# Antibody recognition of the archaeal NikR C-terminal domain

This site on the nickel-binding domain of the transcription factor NikR is rich in carboxylates, spread over helices, strands and loops, with few nonpolar side chains between them. An antibody Fv has to replace the water around these charges while fitting an uneven surface. Complexes of target and binder are modeled here, so all structures and binding outcomes are predictions rather than measurements.

Target sequence: MAASITISYERDATKGQISEIQHSFGDIISTFLHAHVDEDYCLEVIVVKGEADTIRKLVDAFRTNEYISQIKVSILKTPKKPST

Starting Fv: VH: QVQLQESGPGLVKPSETLSLTCTVSGGSISDDDDVWGWIRQPPGKGLEWIGSILGSGSTFYNPSLKSRVTISVDTSKNQFSLKMNSMTAADTAVYYCARTGYFYRYGRLVRERSLFHYWGQGTLVTVSS VL: QSALTQPPSVSGAPGQRVAISCTGSSADIAVRSRKHWYQQLPRTAPKLLIYGNSNRPSGVPDRFSGSQSGTSASLVITGLQPEDEADYFCQSHDFLAITWVFGTGTKVTVL

Binder residues carry HC (heavy chain) or LC (light chain), and unprefixed residues belong to the target. Numbering is sequential along each chain. Each mutant is compared with the parent, the best design so far.

## The helices and the strand edge

The first mutant combines HC p.Leu54Phe with LC p.Arg32Gln. HC Leu54 lies against Arg63 and Thr64, while LC Arg32 forms a salt bridge with Glu20. Binding is predicted to be much weaker. No reliable pose emerges, so crowding by the ring and loss of the charge remain untested explanations.

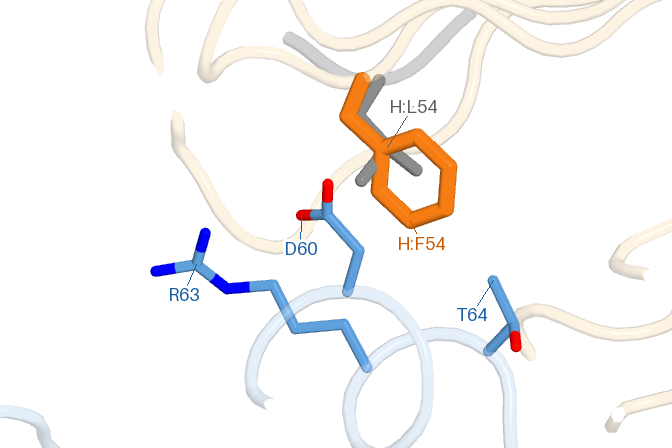
HC p.Leu54Phe near Asp60, Arg63 and Thr64, with the old side chain gray, the new one orange and target residues blue. In every panel, a dashed line is a polar contact in that particular model; the text goes by what most predictions agree on, which may be fewer bonds.

HC p.Arg108Ser changes a residue that pairs with Asp38 and Asp40 and leans on Tyr41, and LC p.Ile98Phe changes one resting on Asp60, Ala61 and Thr64. The pair is computed to be strongly unfavorable. The placement is uncertain, but serine cannot replace the salt bridges, and phenylalanine may fit the helix poorly.

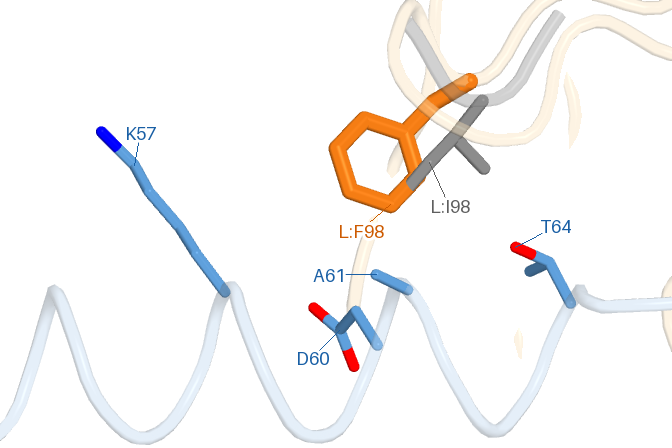
LC p.Ile98Phe beside Lys57, Asp60, Ala61 and Thr64.

HC Val35 grazes Thr64, and HC Tyr106 covers Glu10, Asp40 and Tyr41. Together, HC p.Val35Tyr and HC p.Tyr106Phe are predicted to destabilize the complex severely. With no dependable model, an oversized side chain at HC 35 is only one possible cause.

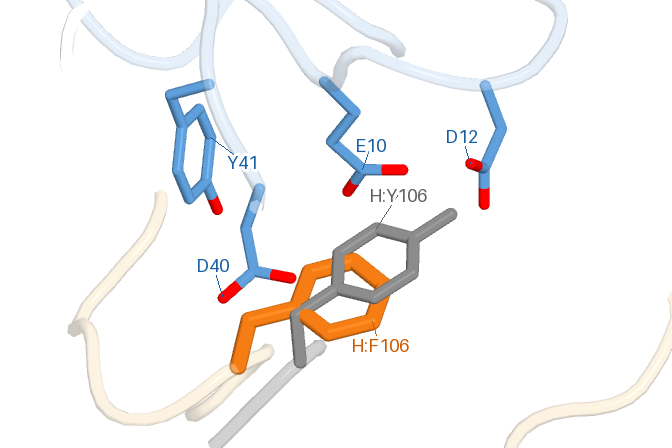
HC p.Tyr106Phe among Glu10, Asp12, Asp40 and Tyr41.

Next come HC p.Arg113Met and LC p.Ser33Leu. The arginine hydrogen-bonds to the backbone of Arg63 and Ile68 and touches Thr64, whereas the serine skims Gln17 and Glu66. This mutant is predicted to bind far more weakly. Its pose is unresolved, though methionine's inability to donate those hydrogen bonds may contribute.

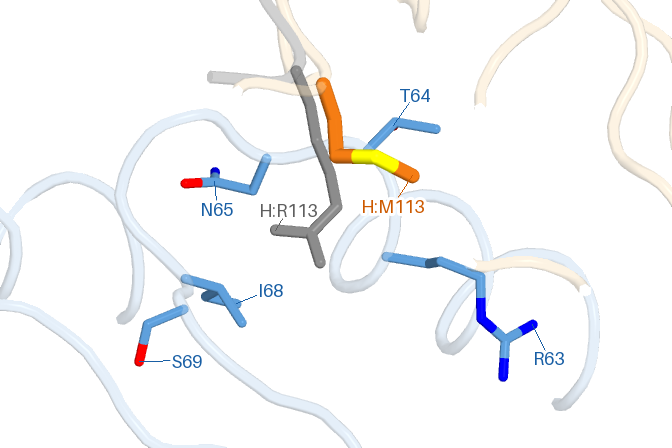
HC p.Arg113Met near Arg63, Thr64, Asn65, Ile68 and Ser69.

HC p.Phe60Asn and LC p.Leu96Thr replace residues that sit on Asp60 and Thr64, and on Ile21, respectively. The computed effect is highly unfavorable. No trustworthy arrangement is found, but shrinking both side chains plausibly leaves the helices poorly covered.

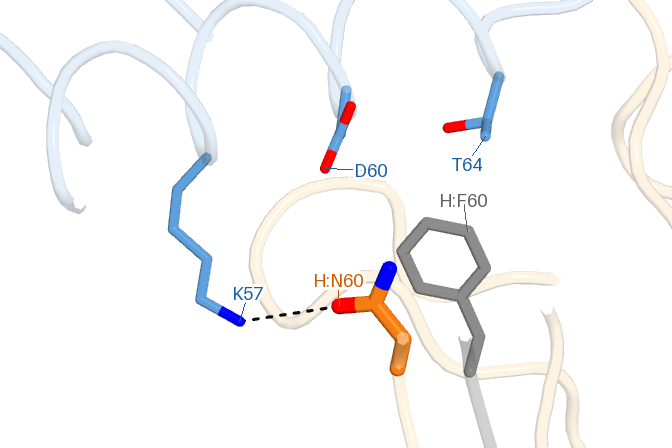
HC p.Phe60Asn with Lys57, Asp60 and Thr64.

## Around the Glu66 loop

LC Arg34 forms a salt bridge with Glu10, hydrogen-bonds to Glu66 through its own backbone and lies along Glu66 and Tyr67. LC Phe95 covers Gln17, Glu20 and Ile21. With LC p.Arg34Tyr and LC p.Phe95Glu, weaker binding is predicted. The tyrosine keeps the loop contacts but offers Glu10 only a neutral hydrogen bond. The glutamate shifts toward Asn65 and Glu66, where like-charge repulsion probably offsets its new hydrogen bonds.

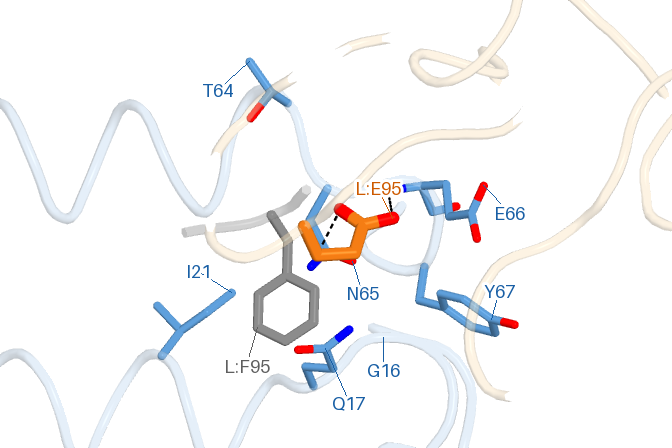
LC p.Phe95Glu amid Gln17, Ile21, Asn65 and Glu66.

LC p.Arg34Tyr appears again with HC p.Leu54Met, which replaces the leucine on Arg63 and Thr64. The combination is predicted to destabilize the complex. The methionine reaches only Arg63 and the tyrosine only Tyr67, while HC Arg105 also loses its salt bridge to Glu10. Leaving that carboxylate without its arginines is a likely cost.

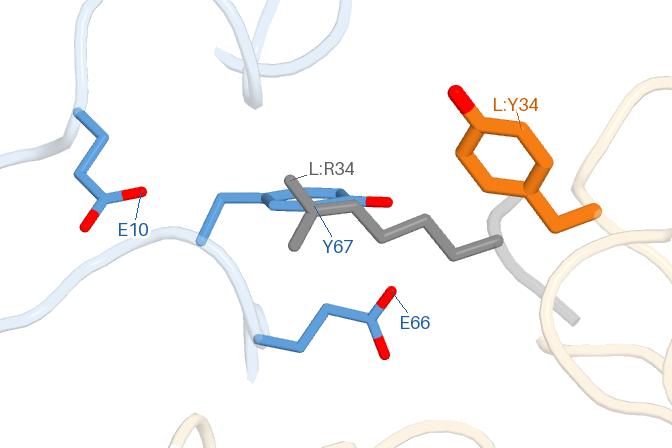
LC p.Arg34Tyr beside Glu10, Glu66 and Tyr67.

HC p.Arg108His and HC p.Arg113Leu exchange the arginines that engage Asp38 and Asp40, and the backbone of Arg63 and Ile68. Predicted binding weakens drastically. There is no credible pose to inspect, but histidine is shorter and mostly neutral, and leucine's side chain cannot hydrogen-bond.

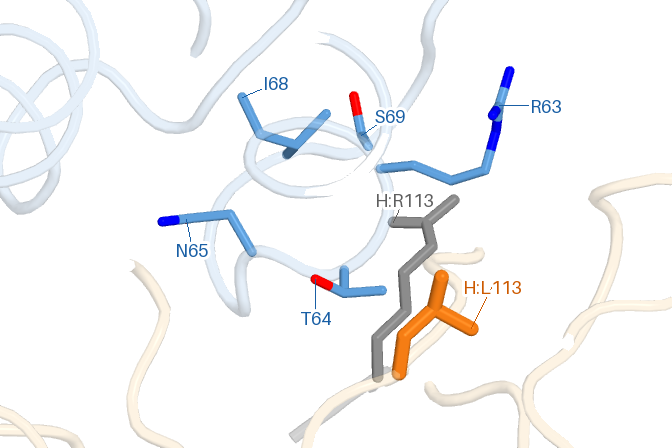
HC p.Arg113Leu near Arg63, Thr64, Asn65, Ile68 and Ser69.

HC p.Phe60Trp enlarges the ring over Asp60 and Thr64, while LC p.His36Leu replaces a residue that brushes Glu66. This mutant is computed to be unfavorable. The tryptophan keeps the same partners, the new leucine has no lasting contact, and HC Leu54 slips off Thr64. The larger ring may displace its neighbor, though the contacts give no clear answer.

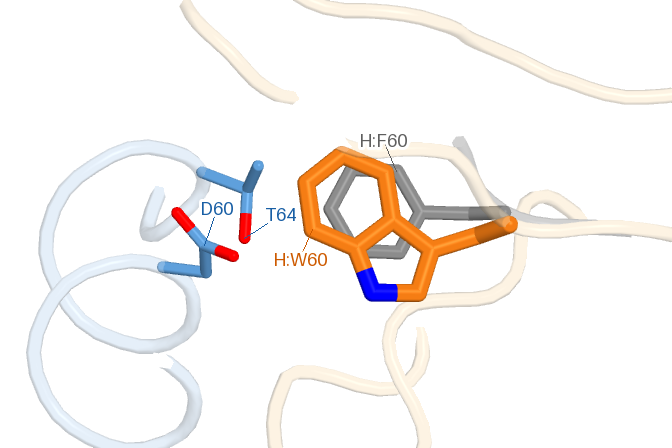
HC p.Phe60Trp against Asp60 and Thr64.

## The Glu10 patch and Thr64

HC p.Tyr106Phe, at the ring covering Glu10, Asp40 and Tyr41, is now paired with LC p.Val31Ala, at a position without steady target contact. Predicted binding is essentially unchanged, and the parent stays. The phenylalanine covers the same residues, so the hydroxyl seems dispensable. That points to HC p.Val35Tyr as the likelier problem in the earlier pairing.

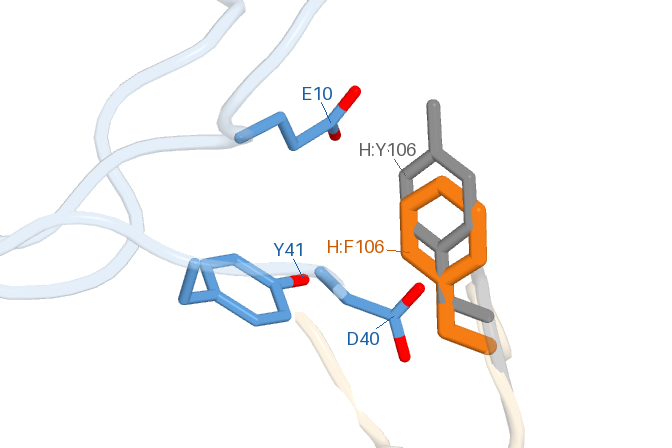
HC p.Tyr106Phe over Glu10, Asp40 and Tyr41.

HC p.Val35Ile lengthens the side chain that grazes Thr64, and LC p.Asn55Gly changes one that does not engage the target. The mutant is predicted to bind more tightly and becomes the parent, carrying both substitutions forward. The isoleucine settles onto Thr64 as HC Leu54 leaves it, and HC Tyr106 gains a hydrogen bond to Glu10. An extra methylene may fill a small gap, although the glycine could also contribute.

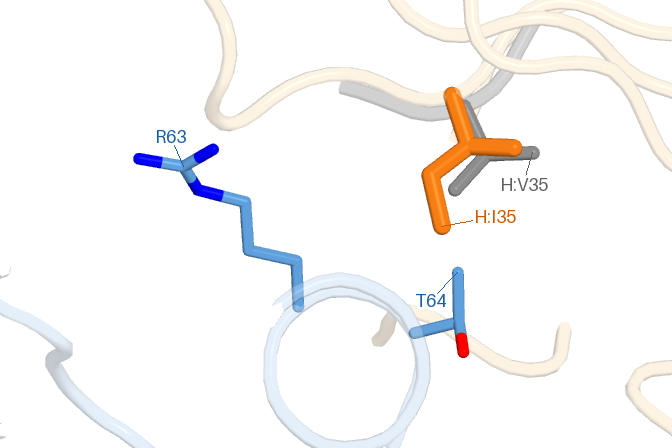
HC p.Val35Ile next to Arg63 and Thr64.

HC p.Tyr106Thr and HC p.Arg108Asn shorten the residues spanning Glu10, Asp38, Asp40 and Tyr41. Destabilization of the complex is predicted. The threonine touches Asp40 and hydrogen-bonds to Tyr41 but misses Glu10, and the asparagine hardly reaches Tyr41. Small neutral groups seem to compensate poorly for the ring and the salt bridges.

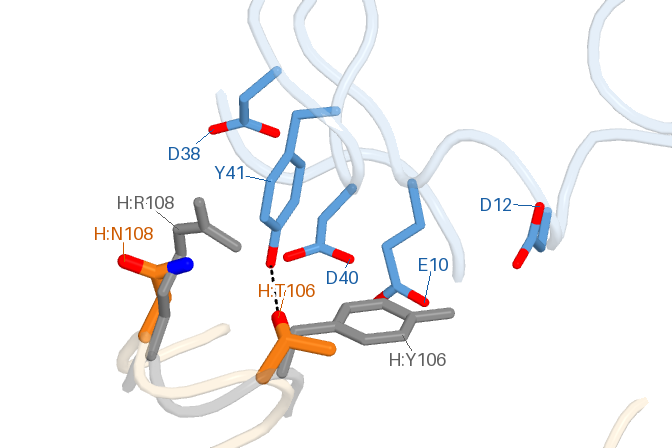
HC p.Tyr106Thr and HC p.Arg108Asn facing Glu10, Asp38, Asp40 and Tyr41.

HC p.Trp36Leu, at a position with no steady target contact, accompanies HC p.Tyr106Phe, at the ring that now hydrogen-bonds to Glu10. The result is computed to be favorable, and both enter the parent. The ring keeps its packing without that bond. HC Asp33 gains a salt bridge to Arg63 and HC Leu54 returns to Thr64, although HC Arg108 releases Asp40. Since the phenylalanine made little difference earlier, the leucine may help by repositioning CDR-H1.

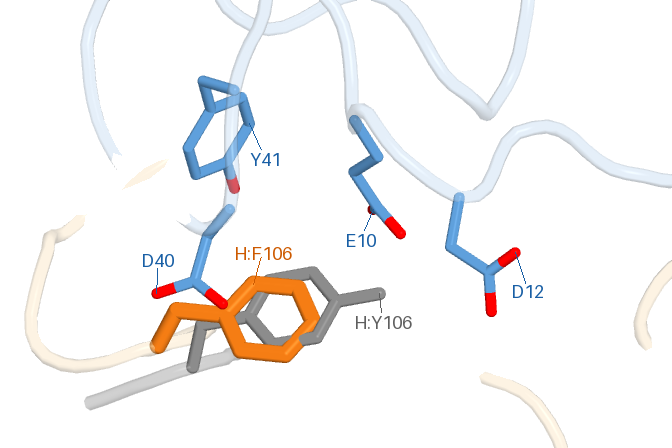
HC p.Tyr106Phe beside Glu10, Asp12, Asp40 and Tyr41.

## Asp60 and Arg63

HC Ser58 hydrogen-bonds to Asp60, and HC Arg113 now bonds to the backbone of Arg63, Ile68 and Ser69. Introducing HC p.Ser58Arg and HC p.Arg113Ser is predicted to weaken binding. The new arginine pairs with Asp60 but approaches the like-charged Arg56. The new serine bonds to the backbone from Thr64 to Glu66 instead, and HC Asp32 and HC Asp33 lose their salt bridges to Arg63. Repulsion and shortened reach may both matter.

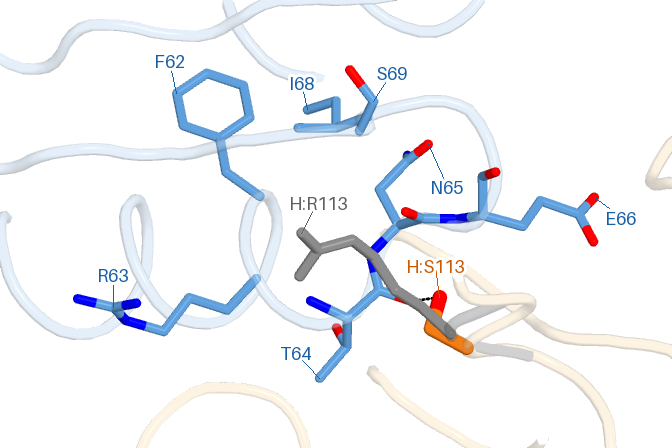
HC p.Arg113Ser along Arg63, Thr64, Asn65, Glu66, Ile68 and Ser69.

HC p.Ser56Thr alters a residue just touching Arg63, and HC p.Phe60His alters the ring on Asp60 and Thr64. The pair is predicted to stabilize the complex, and both are retained in the new parent. The threonine packs against Arg63, while the histidine gives up Thr64 and hydrogen-bonds to Asp60. A compact polar ring plausibly suits the carboxylate, but the gain cannot be assigned to either substitution alone.

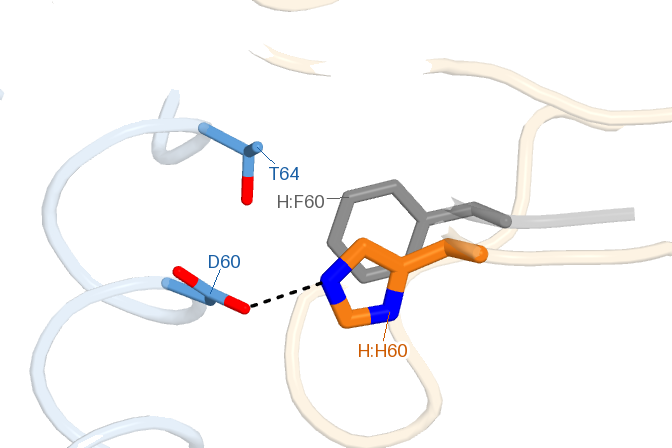
HC p.Phe60His with Asp60 and Thr64.

## Glu10, Glu66 and the adjoining helix

HC p.Ser114Arg replaces a hydrogen-bond partner of Glu66, and LC p.Arg34Leu replaces the arginine linking Glu10 to Glu66 and Tyr67. Much weaker binding is predicted. The new arginine does form a salt bridge with Glu66, but the leucine touches only Glu66, and HC Phe106 leaves Asp40 and Tyr41. A charge added here apparently cannot make up for the lost link to Glu10.

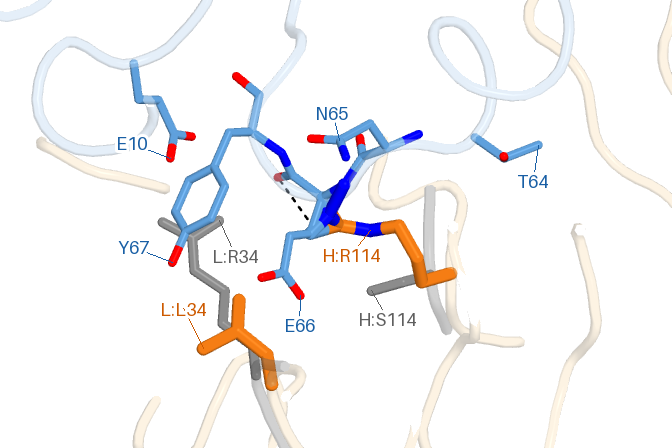
HC p.Ser114Arg and LC p.Arg34Leu around Glu10, Asn65, Glu66 and Tyr67.

HC Arg105 forms a salt bridge with Glu10, and LC Ile98 rests on Asp60, Ala61 and Thr64. HC p.Arg105Ser with LC p.Ile98Leu is computed to be very unfavorable. The serine makes no steady contact, the leucine misses Thr64, and HC Phe106 again loses Asp40 and Tyr41. The arginine may help hold CDR-H3 on the acidic patch, though the leucine's altered shape could share the blame.

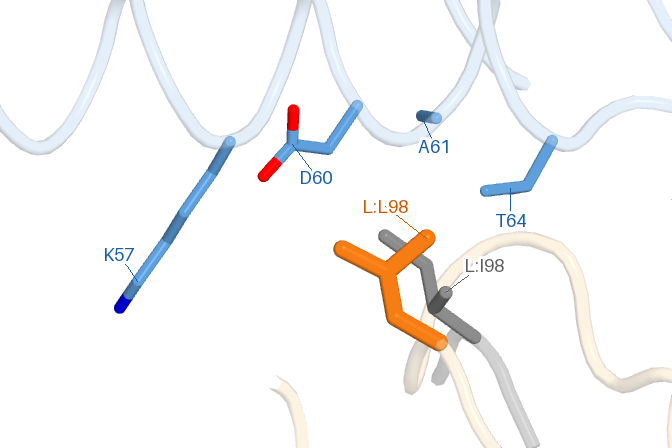
LC p.Ile98Leu near Lys57, Asp60, Ala61 and Thr64.

HC p.Phe106Tyr restores the hydroxyl over Glu10, Asp40 and Tyr41, while LC p.Arg34Thr shortens the residue joining Glu10 to the Glu66 loop. This mutant is predicted to bind more weakly. The threonine hydrogen-bonds to Glu66 and Tyr67 but cannot reach Glu10, the tyrosine loses Tyr41, and HC Ser114 lets go of Glu66. As with the other replacements of LC Arg34, the missing salt bridge is a likely cause.

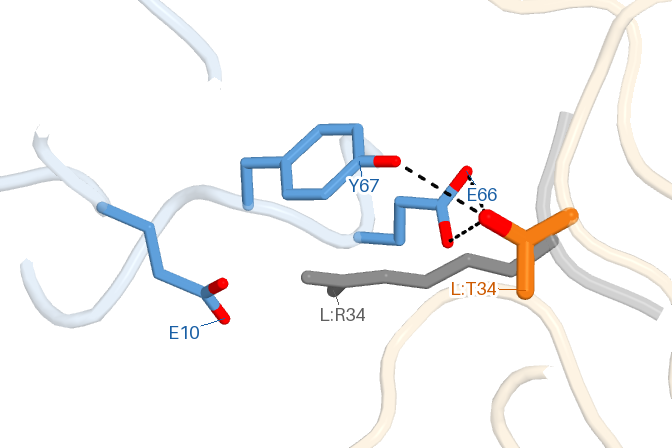
LC p.Arg34Thr facing Glu10, Glu66 and Tyr67.

## The whole interface

The best design carries HC p.Val35Ile, HC p.Trp36Leu, HC p.Ser56Thr, HC p.Phe60His, HC p.Tyr106Phe and LC p.Asn55Gly. It is predicted to bind far more tightly than the starting Fv, with a confidently modeled interface.

Final Fv: VH: QVQLQESGPGLVKPSETLSLTCTVSGGSISDDDDILGWIRQPPGKGLEWIGSILGTGSTHYNPSLKSRVTISVDTSKNQFSLKMNSMTAADTAVYYCARTGYFYRFGRLVRERSLFHYWGQGTLVTVSS VL: QSALTQPPSVSGAPGQRVAISCTGSSADIAVRSRKHWYQQLPRTAPKLLIYGNSGRPSGVPDRFSGSQSGTSASLVITGLQPEDEADYFCQSHDFLAITWVFGTGTKVTVL

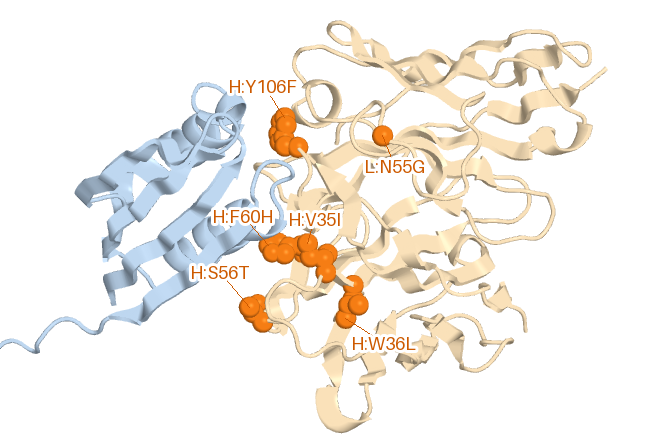
The final complex, with the target pale blue, the binder pale orange and side chains that differ from the start as orange spheres.

The predictions favor long cationic side chains at the exposed carboxylates: HC Arg105 and LC Arg34 at Glu10, HC Arg108 at Asp38 and LC Arg32 at Glu20. HC Arg113 supplies hydrogen bonds to the backbone of Arg63, Ile68 and Ser69. An aromatic ring at HC 106 covers Glu10, Asp40 and Tyr41 and appears not to need a hydroxyl.

On the helices, the models favor moderate aliphatic groups around Thr64 (HC Ile35, HC Leu54 and LC Ile98) and nonpolar cover for Ile21 (LC Phe95 and LC Leu96). Asp60 suits compact hydrogen-bond donors (HC Ser58 and HC His60), while Arg63 takes HC Asp33 and HC Thr56.

Substitutions are made in pairs, so these individual preferences are inferred. The predictions argue against removing the interface arginines, adding bulky rings around Thr64, and placing an acid beside Glu66 or a positive charge beside Arg56.